Design review: a minibinder for a Thalassotalea phospholipid transport system transporter-binding protein

Target sequence: MTVKITMNDDGIALAGELTQATITQALEKQSVRFFEQKNVTIDLAGIVKVDTAGLAWLLTLVELASSQSSKVCFTHLSTELQNLVKLSAVDSFLPSH

Starting minibinder: SNNDDDDDRRARRIYLRLVRILLRGVRFDENGEPVVESKLSPEELRAKLDRAEAILNGPERELLRKKYGDKALKRINRMIEAVREILRQQ

Folding the sequences together gives this model.
């Protein structure tokens, strides 16, 4: 199982699972290119499963965007992800619309 | 504070580091209670606990409390307690 990444002029879409099994070194290497634009929207509508390792990776993306003077916003957060954010006390760290 | 913007950036970086350390060793059960990921060795768990406690109980604790509040720190403490309890049983 892998995370599928679709990049276009309107943003980034992720599909599959964000879990300990799918957060690979290859995926982390690919994410370096996410923040070449000043404002990036990452659409999570295609994510069907997320765990705490997946949340940790999303928080890494937030830090990466900041380090590159980019702003990230996530859309279509699942109920599962919203619950993990609340339980992990990072409500203000995962920008969403 | 004379350097609020610098404090904000430092607090954010430290807080996210603390949470990311714990999220790699802790998951949540059906009741929302933190439980330790069972595949980590005692050595890995001890290393995570030591790093998290050094941050939370170190010189930056008051900065973190000021910026994120007692409720956030209590949730983080619950994750740390889950790791500590597992190590105590060994």
């Amino acid at each position: 199982m892998t995370v599928k990444i679709t990049m276009n002029d309107d943003g980034i879409a992720l599909a599959g699972e964000l879990t300990q099994a799918t957060i690979t070194q290859a995926l982390e290497k690919q994410s370096v290119r996410f923040f070449e634009q000043k404002n990036v929207t990452i659409d999570l509508a295609g994510i069907v499963k997320v765990d705490t390792a997946g949340l940790a990776w999303l928080l890494t993306l937030v830090e990466l965007a900041s380090s590159q003077s980019s702003k990230v916003c996530f859309t279509h957060l699942s109920t599962e992800l919203q619950n993990l954010v609340k339980l992990s006390a990072v409500d203000s760290f995962l920008p969403s619309h | 504070s004379n350097n609020d913007d610098d404090d904000d950036r430092r607090a954010r970086r430290i807080y996210l580091r603390l949470v990311r350390i714990l999220l790699r060793g802790v998951r949540f059960d059906e009741n929302g209670e933190p439980v330790v990921e069972s595949k980590l060795s005692p050595e890995e768990l001890r290393a995570k606990l030591d790093r998290a406690e050094a941050i939370l109980n170190g010189p930056e604790r008051e900065l973190l409390r000021k910026k994120y509040g007692d409720k956030a720190l209590k949730r983080i403490n619950r994750m740390i307690e889950a790791v500590r309890e597992i190590l105590r049983q060994q």

Every structure described here, and every gain, loss or lack of change, was computed rather than measured.

Round 1. R20E scored far below the parent sequence (the best design so far, here the starting one). From binder helix 1, R20 had rested against target L59 and hydrogen-bonded to T60. Glutamate touched target A56 and T60 but kept neither original interaction, suggesting that the site needed arginine's reach and hydrogen-bond donors.

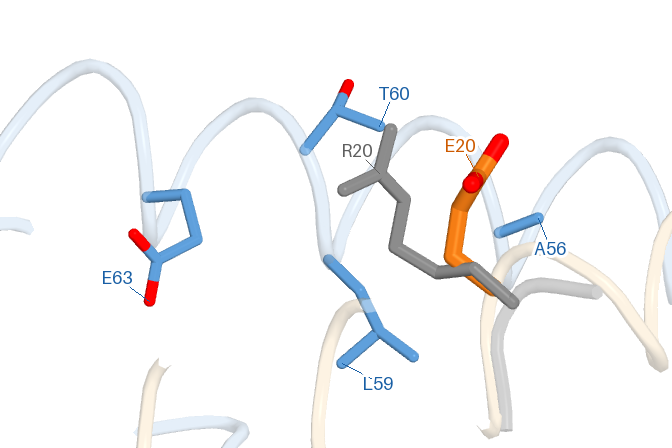
R20E beside target A56, L59, T60 and E63, with the old side chain gray, the new one orange and target residues blue. Each close-up shows one of several predicted models, with close polar atoms joined by dashes; the discussion ignores those that don't recur across predictions.

Round 2. R12E+L16M+R27Q+R75L was predicted to be tolerated, with no clear change, and the parent sequence stayed. In helix 1, E12 still met target F93, while M16 kept target L59 and F93 but lost E63. In strand 1, Q27 hydrogen-bonded to target D51 and T52, where arginine had only grazed T52. In helix 4, L75 contacted target S88 instead of A89. Binder Y15 moved its hydrogen bond from the backbone of target A89 to that of S88, and binder L23 lost target A56. Gains and losses may have cancelled.

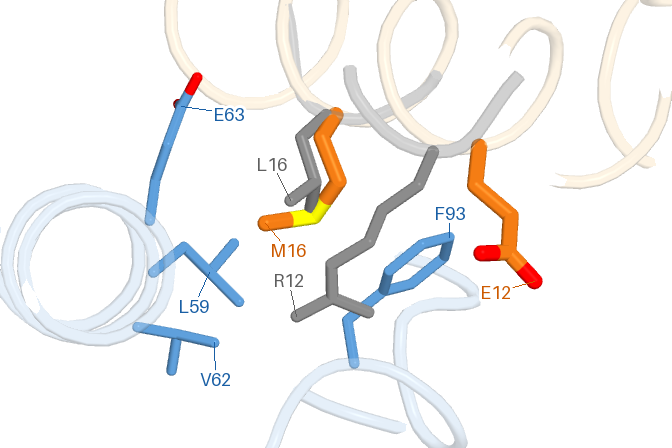
L16M and R12E with target L59, V62, E63 and F93.

Round 3. R12I+R13Y+Y15M+L23Q had a strongly negative predicted effect, and the binder could not be placed reliably. All four edits lay in helix 1. R12 and Y15 had contacted target F93, Y15 had also hydrogen-bonded to the A89 backbone, and R13 had only brushed target E63. L23 had nestled among target T52, L55, A56 and S88. A polar amide there and the loss of the tyrosine were both plausible costs, but could not be separated.

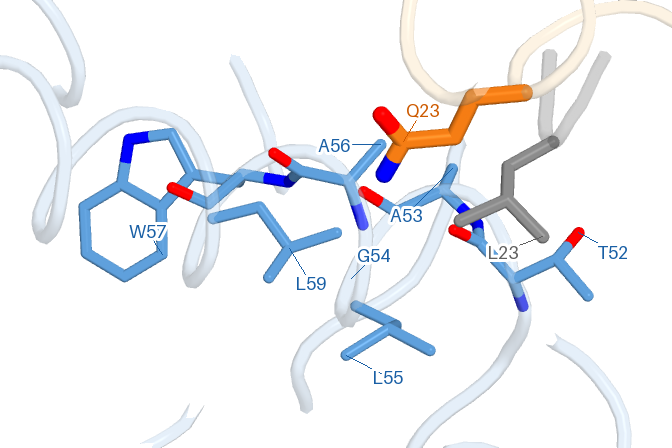
L23Q laid onto the parent's pose, with target T52, A53, G54, L55, A56, W57 and L59.

Round 4. F28N was computed to be highly unfavorable and gave no dependable model of the complex. The ring of F28, in binder strand 1, had lain against target T52 and L87. A small polar amide probably could not replace that broad nonpolar surface.

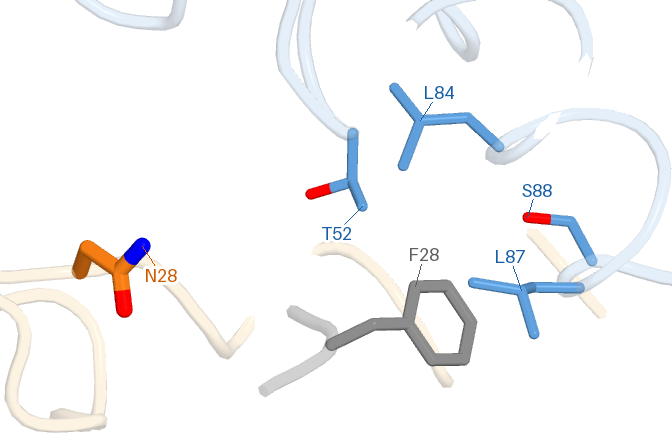
F28N laid onto the parent's pose, with target T52, L84, L87 and S88.

Round 5. Y68F scored level with the parent sequence and was not adopted. From binder helix 3, either ring contacted target F93, so the hydroxyl appeared dispensable. Elsewhere, binder F28 gained target L84 and binder L16 lost target E63.

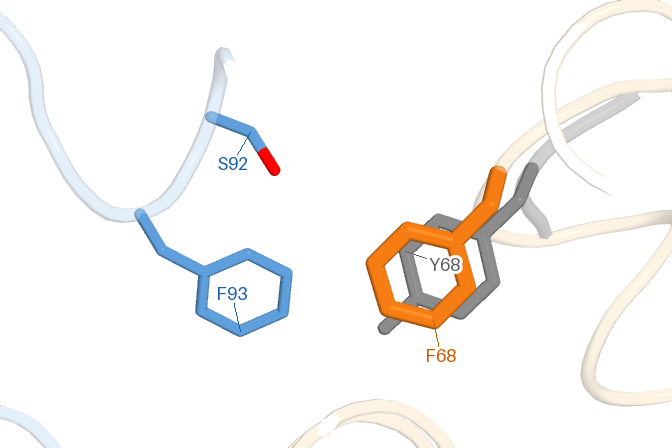
Y68F with target S92 and F93.

Round 6. R27L was expected to be a much weaker binder. Leucine sat against target D51 and T52, where arginine had hardly reached T52, so the added contact did not help. Glutamine had hydrogen-bonded to those residues in round 2, suggesting that this polar spot was a poor home for a purely nonpolar side chain.

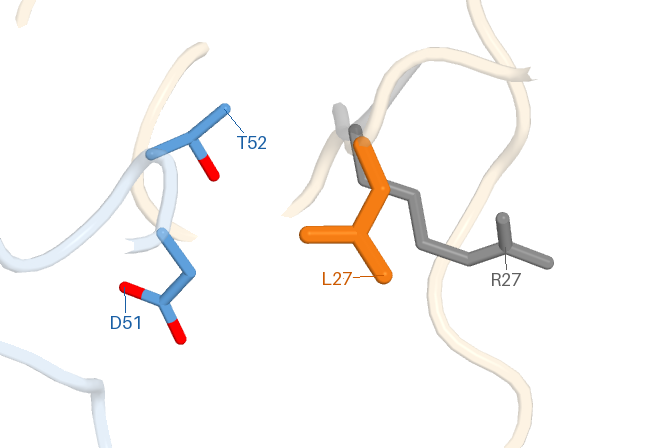
R27L with target D51 and T52.

Round 7. R12P+R13N+L16I+Y68W was predicted to be severely damaging, leaving the binding mode uncertain. Binder R12, L16 and Y68 had all touched target F93, with L16 also reaching L59 and E63, while binder R13 was peripheral. Proline may have disrupted helix 1, since it lacks a backbone hydrogen-bond donor, but no edit was isolated.

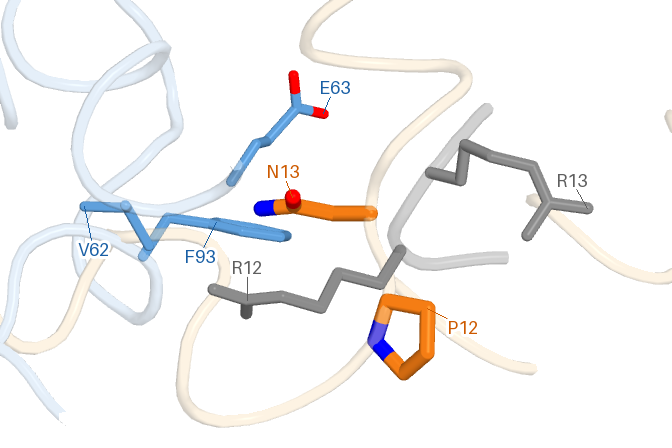
R12P and R13N laid onto the parent's pose, with target V62, E63 and F93.

Round 8. R12W+Y15R+R20E+R75F fell far below the parent sequence in score, with no trustworthy placement. It replaced binder side chains that had met target F93 (R12 and Y15), A89 (Y15 and R75), and L59 and T60 (R20). R20E had been very costly alone, so little could be learned about the other three edits.

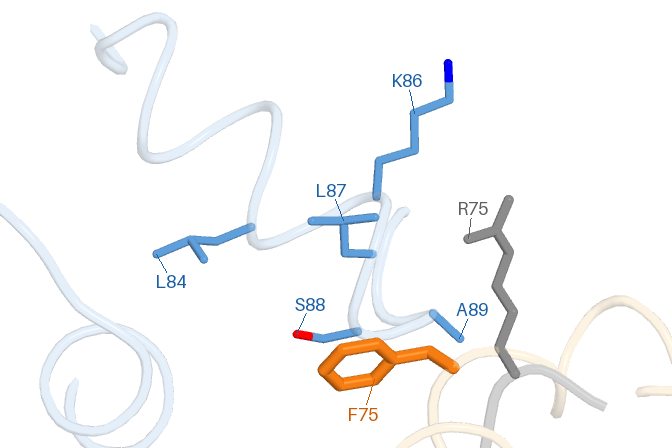
R75F laid onto the parent's pose, with target L84, K86, L87, S88 and A89.

Round 9. R75K was predicted to be advantageous and was carried forward in the parent sequence. Lysine kept the contact that arginine had made from helix 4 with target A89, and added a hydrogen bond to the backbone of target K86. With the charge unchanged, the gain probably came from a shorter side chain whose amine was better placed to meet a backbone carbonyl.

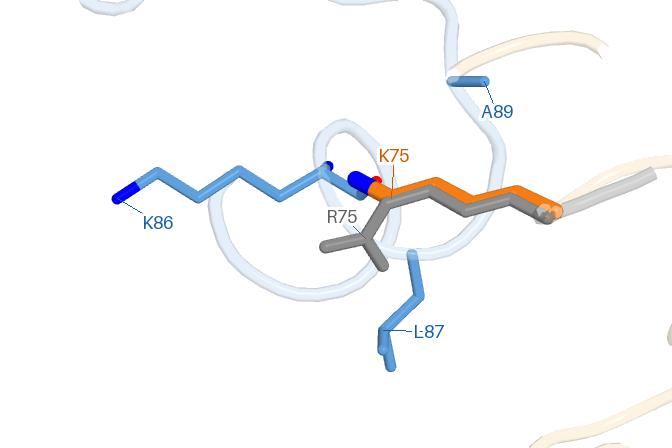
R75K with target K86, L87 and A89.

Round 10. For Y68I, the predicted effect was negative. Isoleucine only skimmed target F93, and a new hydrogen bond from binder R12 to the backbone of target S92 did not make up the difference. Since phenylalanine had been tolerated, the reach and flat face of a ring seemed to be what mattered.

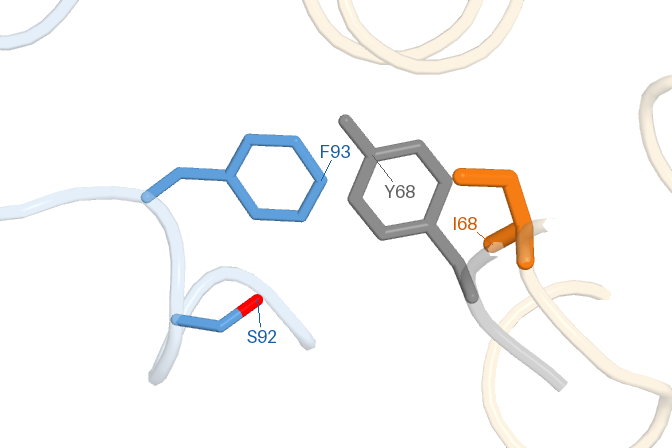
Y68I with target S92 and F93.

Round 11. F28L was computed to be very unfavorable. Leucine touched target T52 and L87 just as phenylalanine had, so the contacts did not explain the loss. Taken with F28N, it suggested a need for the size or shape of an aromatic ring, beyond hydrophobicity alone.

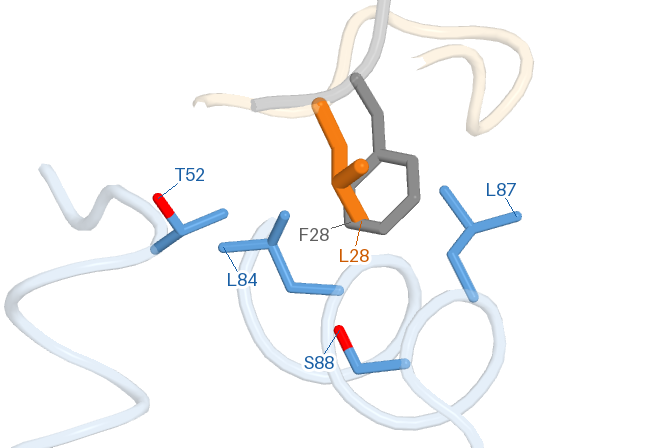
F28L with target T52, L84, L87 and S88.

Round 12. L16I scored below the parent sequence. Isoleucine retained target L59 and F93 and added V62 and E63, so lost contacts were not the explanation. It branches at the beta carbon, unlike leucine or the methionine of round 2, and may have sat less comfortably in helix 1.

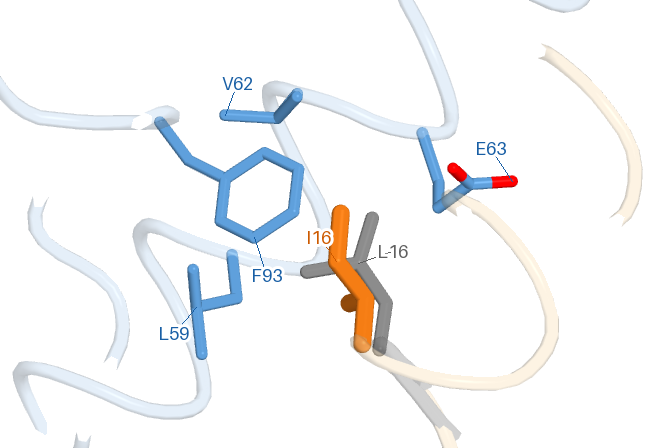
L16I with target L59, V62, E63 and F93.

Round 13. R12P+L23I+G32T+M79Q was expected to bind far more weakly, and its position on the target was unresolved. Binder G32, in strand 2, and M79, in helix 4, had only grazed target L87 and S88, respectively. The likelier causes were proline in helix 1 beside target F93 and the reshaping of binder residue 23 against target T52, L55, A56 and S88, though neither was isolated.

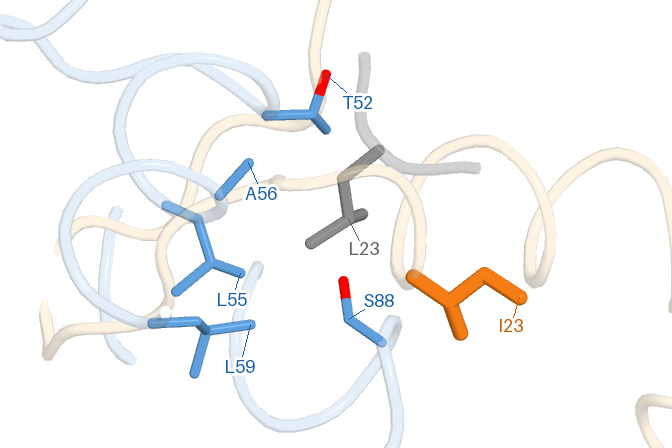
L23I laid onto the parent's pose, with target T52, L55, A56, L59 and S88.

Round 14. F28A had a large negative predicted effect and yielded no reliable complex. A methyl group presumably left empty the space that the ring had filled against target T52 and L87, in keeping with the asparagine and leucine results.

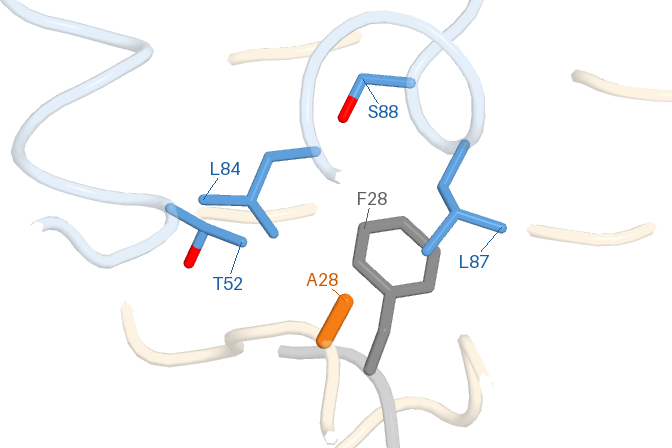
F28A laid onto the parent's pose, with target T52, L84, L87 and S88.

Round 15. E37V was computed to be neutral, and the parent sequence was retained. This binder loop position made only glancing contact with target Q20 before and after, which probably explained why removing its charge mattered so little.

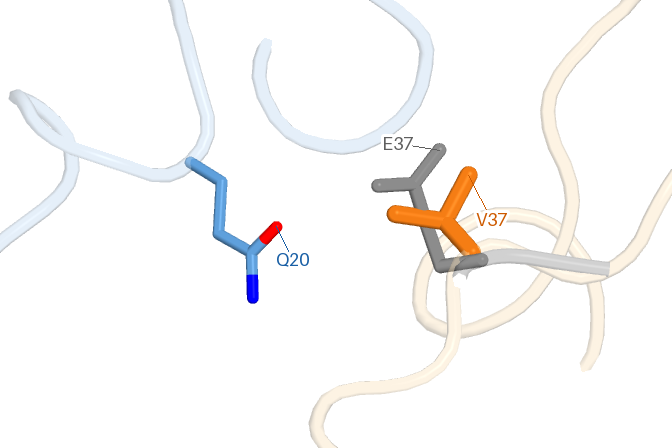
E37V with target Q20.

Round 16. R12I was predicted to be highly damaging. Isoleucine still met target F93, and binder L16 gained target V62, so the contacts offered no clear reason. Glutamate had been tolerated here among the edits of round 2, which argued against a strict need for positive charge. A long, polar, helix-friendly side chain may have suited the position better than a beta-branched one.

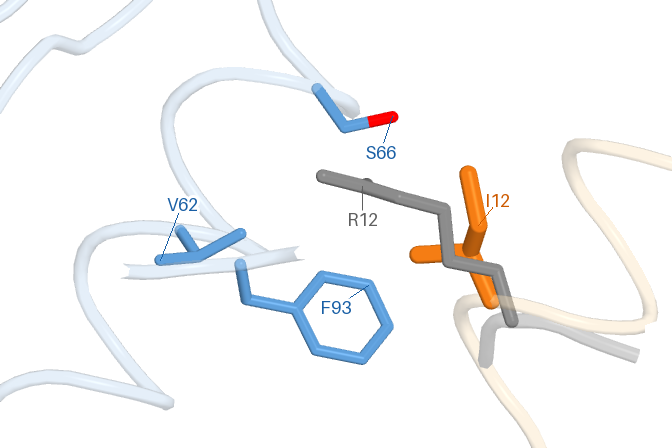
R12I with target V62, S66 and F93.

Round 17. L23T scored far below the parent sequence, and the binder could not be positioned with confidence. Leucine had fitted against target T52, L55, A56 and S88 while its backbone hydrogen-bonded to T52. Shorter, polar and beta-branched, threonine probably filled that site poorly. Here one edit at position 23 sufficed for a loss previously seen only in combinations.

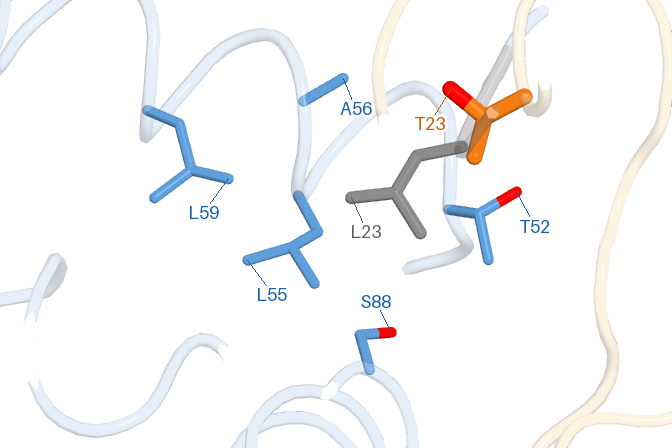
L23T laid onto the parent's pose, with target T52, L55, A56, L59 and S88.

Round 18. D5E+F28Y+A72R+I86Y had a positive predicted effect, and all four edits entered the parent sequence. Y28 kept the ring against target T52 and L87, also reached L84, and hydrogen-bonded to target S88. From helix 4, R72 lay against target A89, which alanine had scarcely reached. Binder positions 5 and 86 had no consistent target contact before or after. The contacts pointed to F28Y and A72R, but no single edit could be credited.

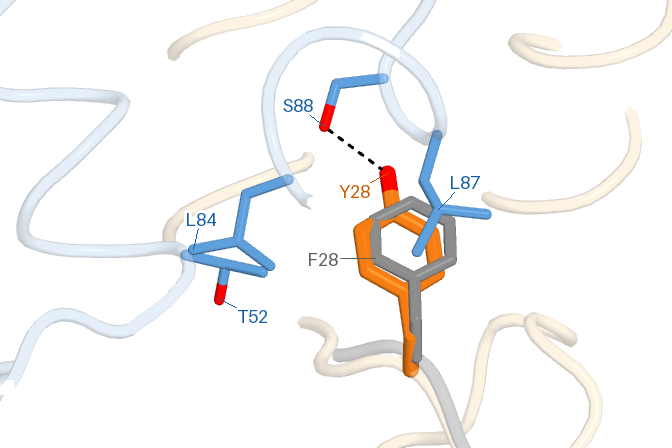
F28Y with target T52, L84, L87 and S88.

Round 19. R20F was computed to be strongly unfavorable and was dropped. In this parent sequence, R20 lay along target A56, L59 and T60 and hydrogen-bonded to T60. Phenylalanine touched A56 and T60 but lost L59 and the hydrogen bond, as glutamate had. Arginine's combination of a long stem and a donor tip seemed hard to replace.

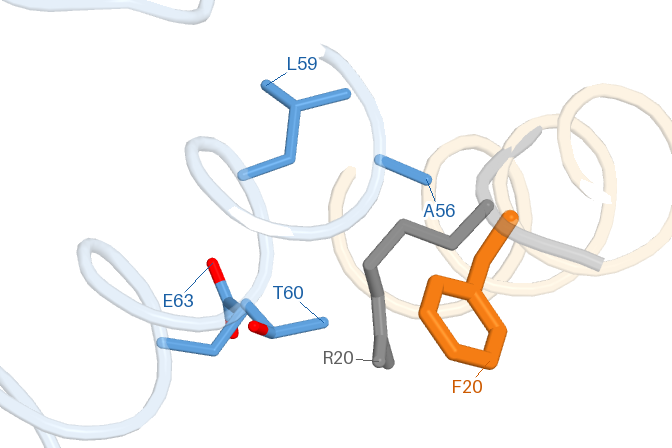
R20F with target A56, L59, T60 and E63.

The best design was that of round 18, carrying D5E+F28Y+A72R+R75K+I86Y. It scored above the starting design and had a confidently modelled interface.

Final sequence: SNNDEDDDRRARRIYLRLVRILLRGVRYDENGEPVVESKLSPEELRAKLDRAEAILNGPERELLRKKYGDKRLKKINRMIEAVREYLRQQ

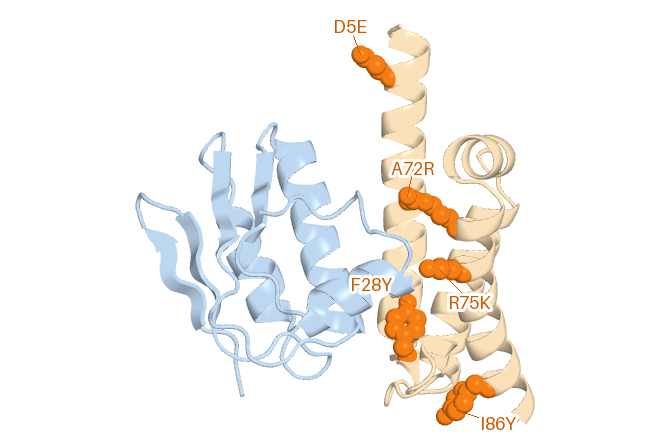
The final complex, with the target pale blue, the binder pale orange and side chains that differ from the start as orange spheres.

Against this target, the predictions favored an interface carried by binder helix 1 and strand 1. They favored leucine at 23 against target T52, L55, A56 and S88, arginine at 20 across target L59 and T60, and an aromatic ring at 28 against target T52 and L87, where tyrosine could also bond to S88. Around target F93, they favored a long polar residue at binder position 12, leucine or possibly methionine at 16, and a ring at 68. Lysine at 75, bonding to the target K86 backbone, was the only gain traced to a single edit, while R72 beside target A89 helped at most as part of a group.

Other contacts in the final model were never tested singly. Binder Y15 met target F93 and the A89 backbone, binder V19 met target V90, binder R24 formed a salt bridge with target E28, and the binder backbone at L23 and V26 hydrogen-bonded to target T52.

The predictions disfavored beta-branched residues at binder positions 12, 16 and 23, smaller non-aromatic side chains at 28 and 68, glutamate or phenylalanine at 20, and leucine at 27 beside target D51. Proline in helix 1 appeared only in combinations that scored very poorly. Extra contacts alone did not ensure a better prediction, and the shape and polarity of each side chain appeared to matter more.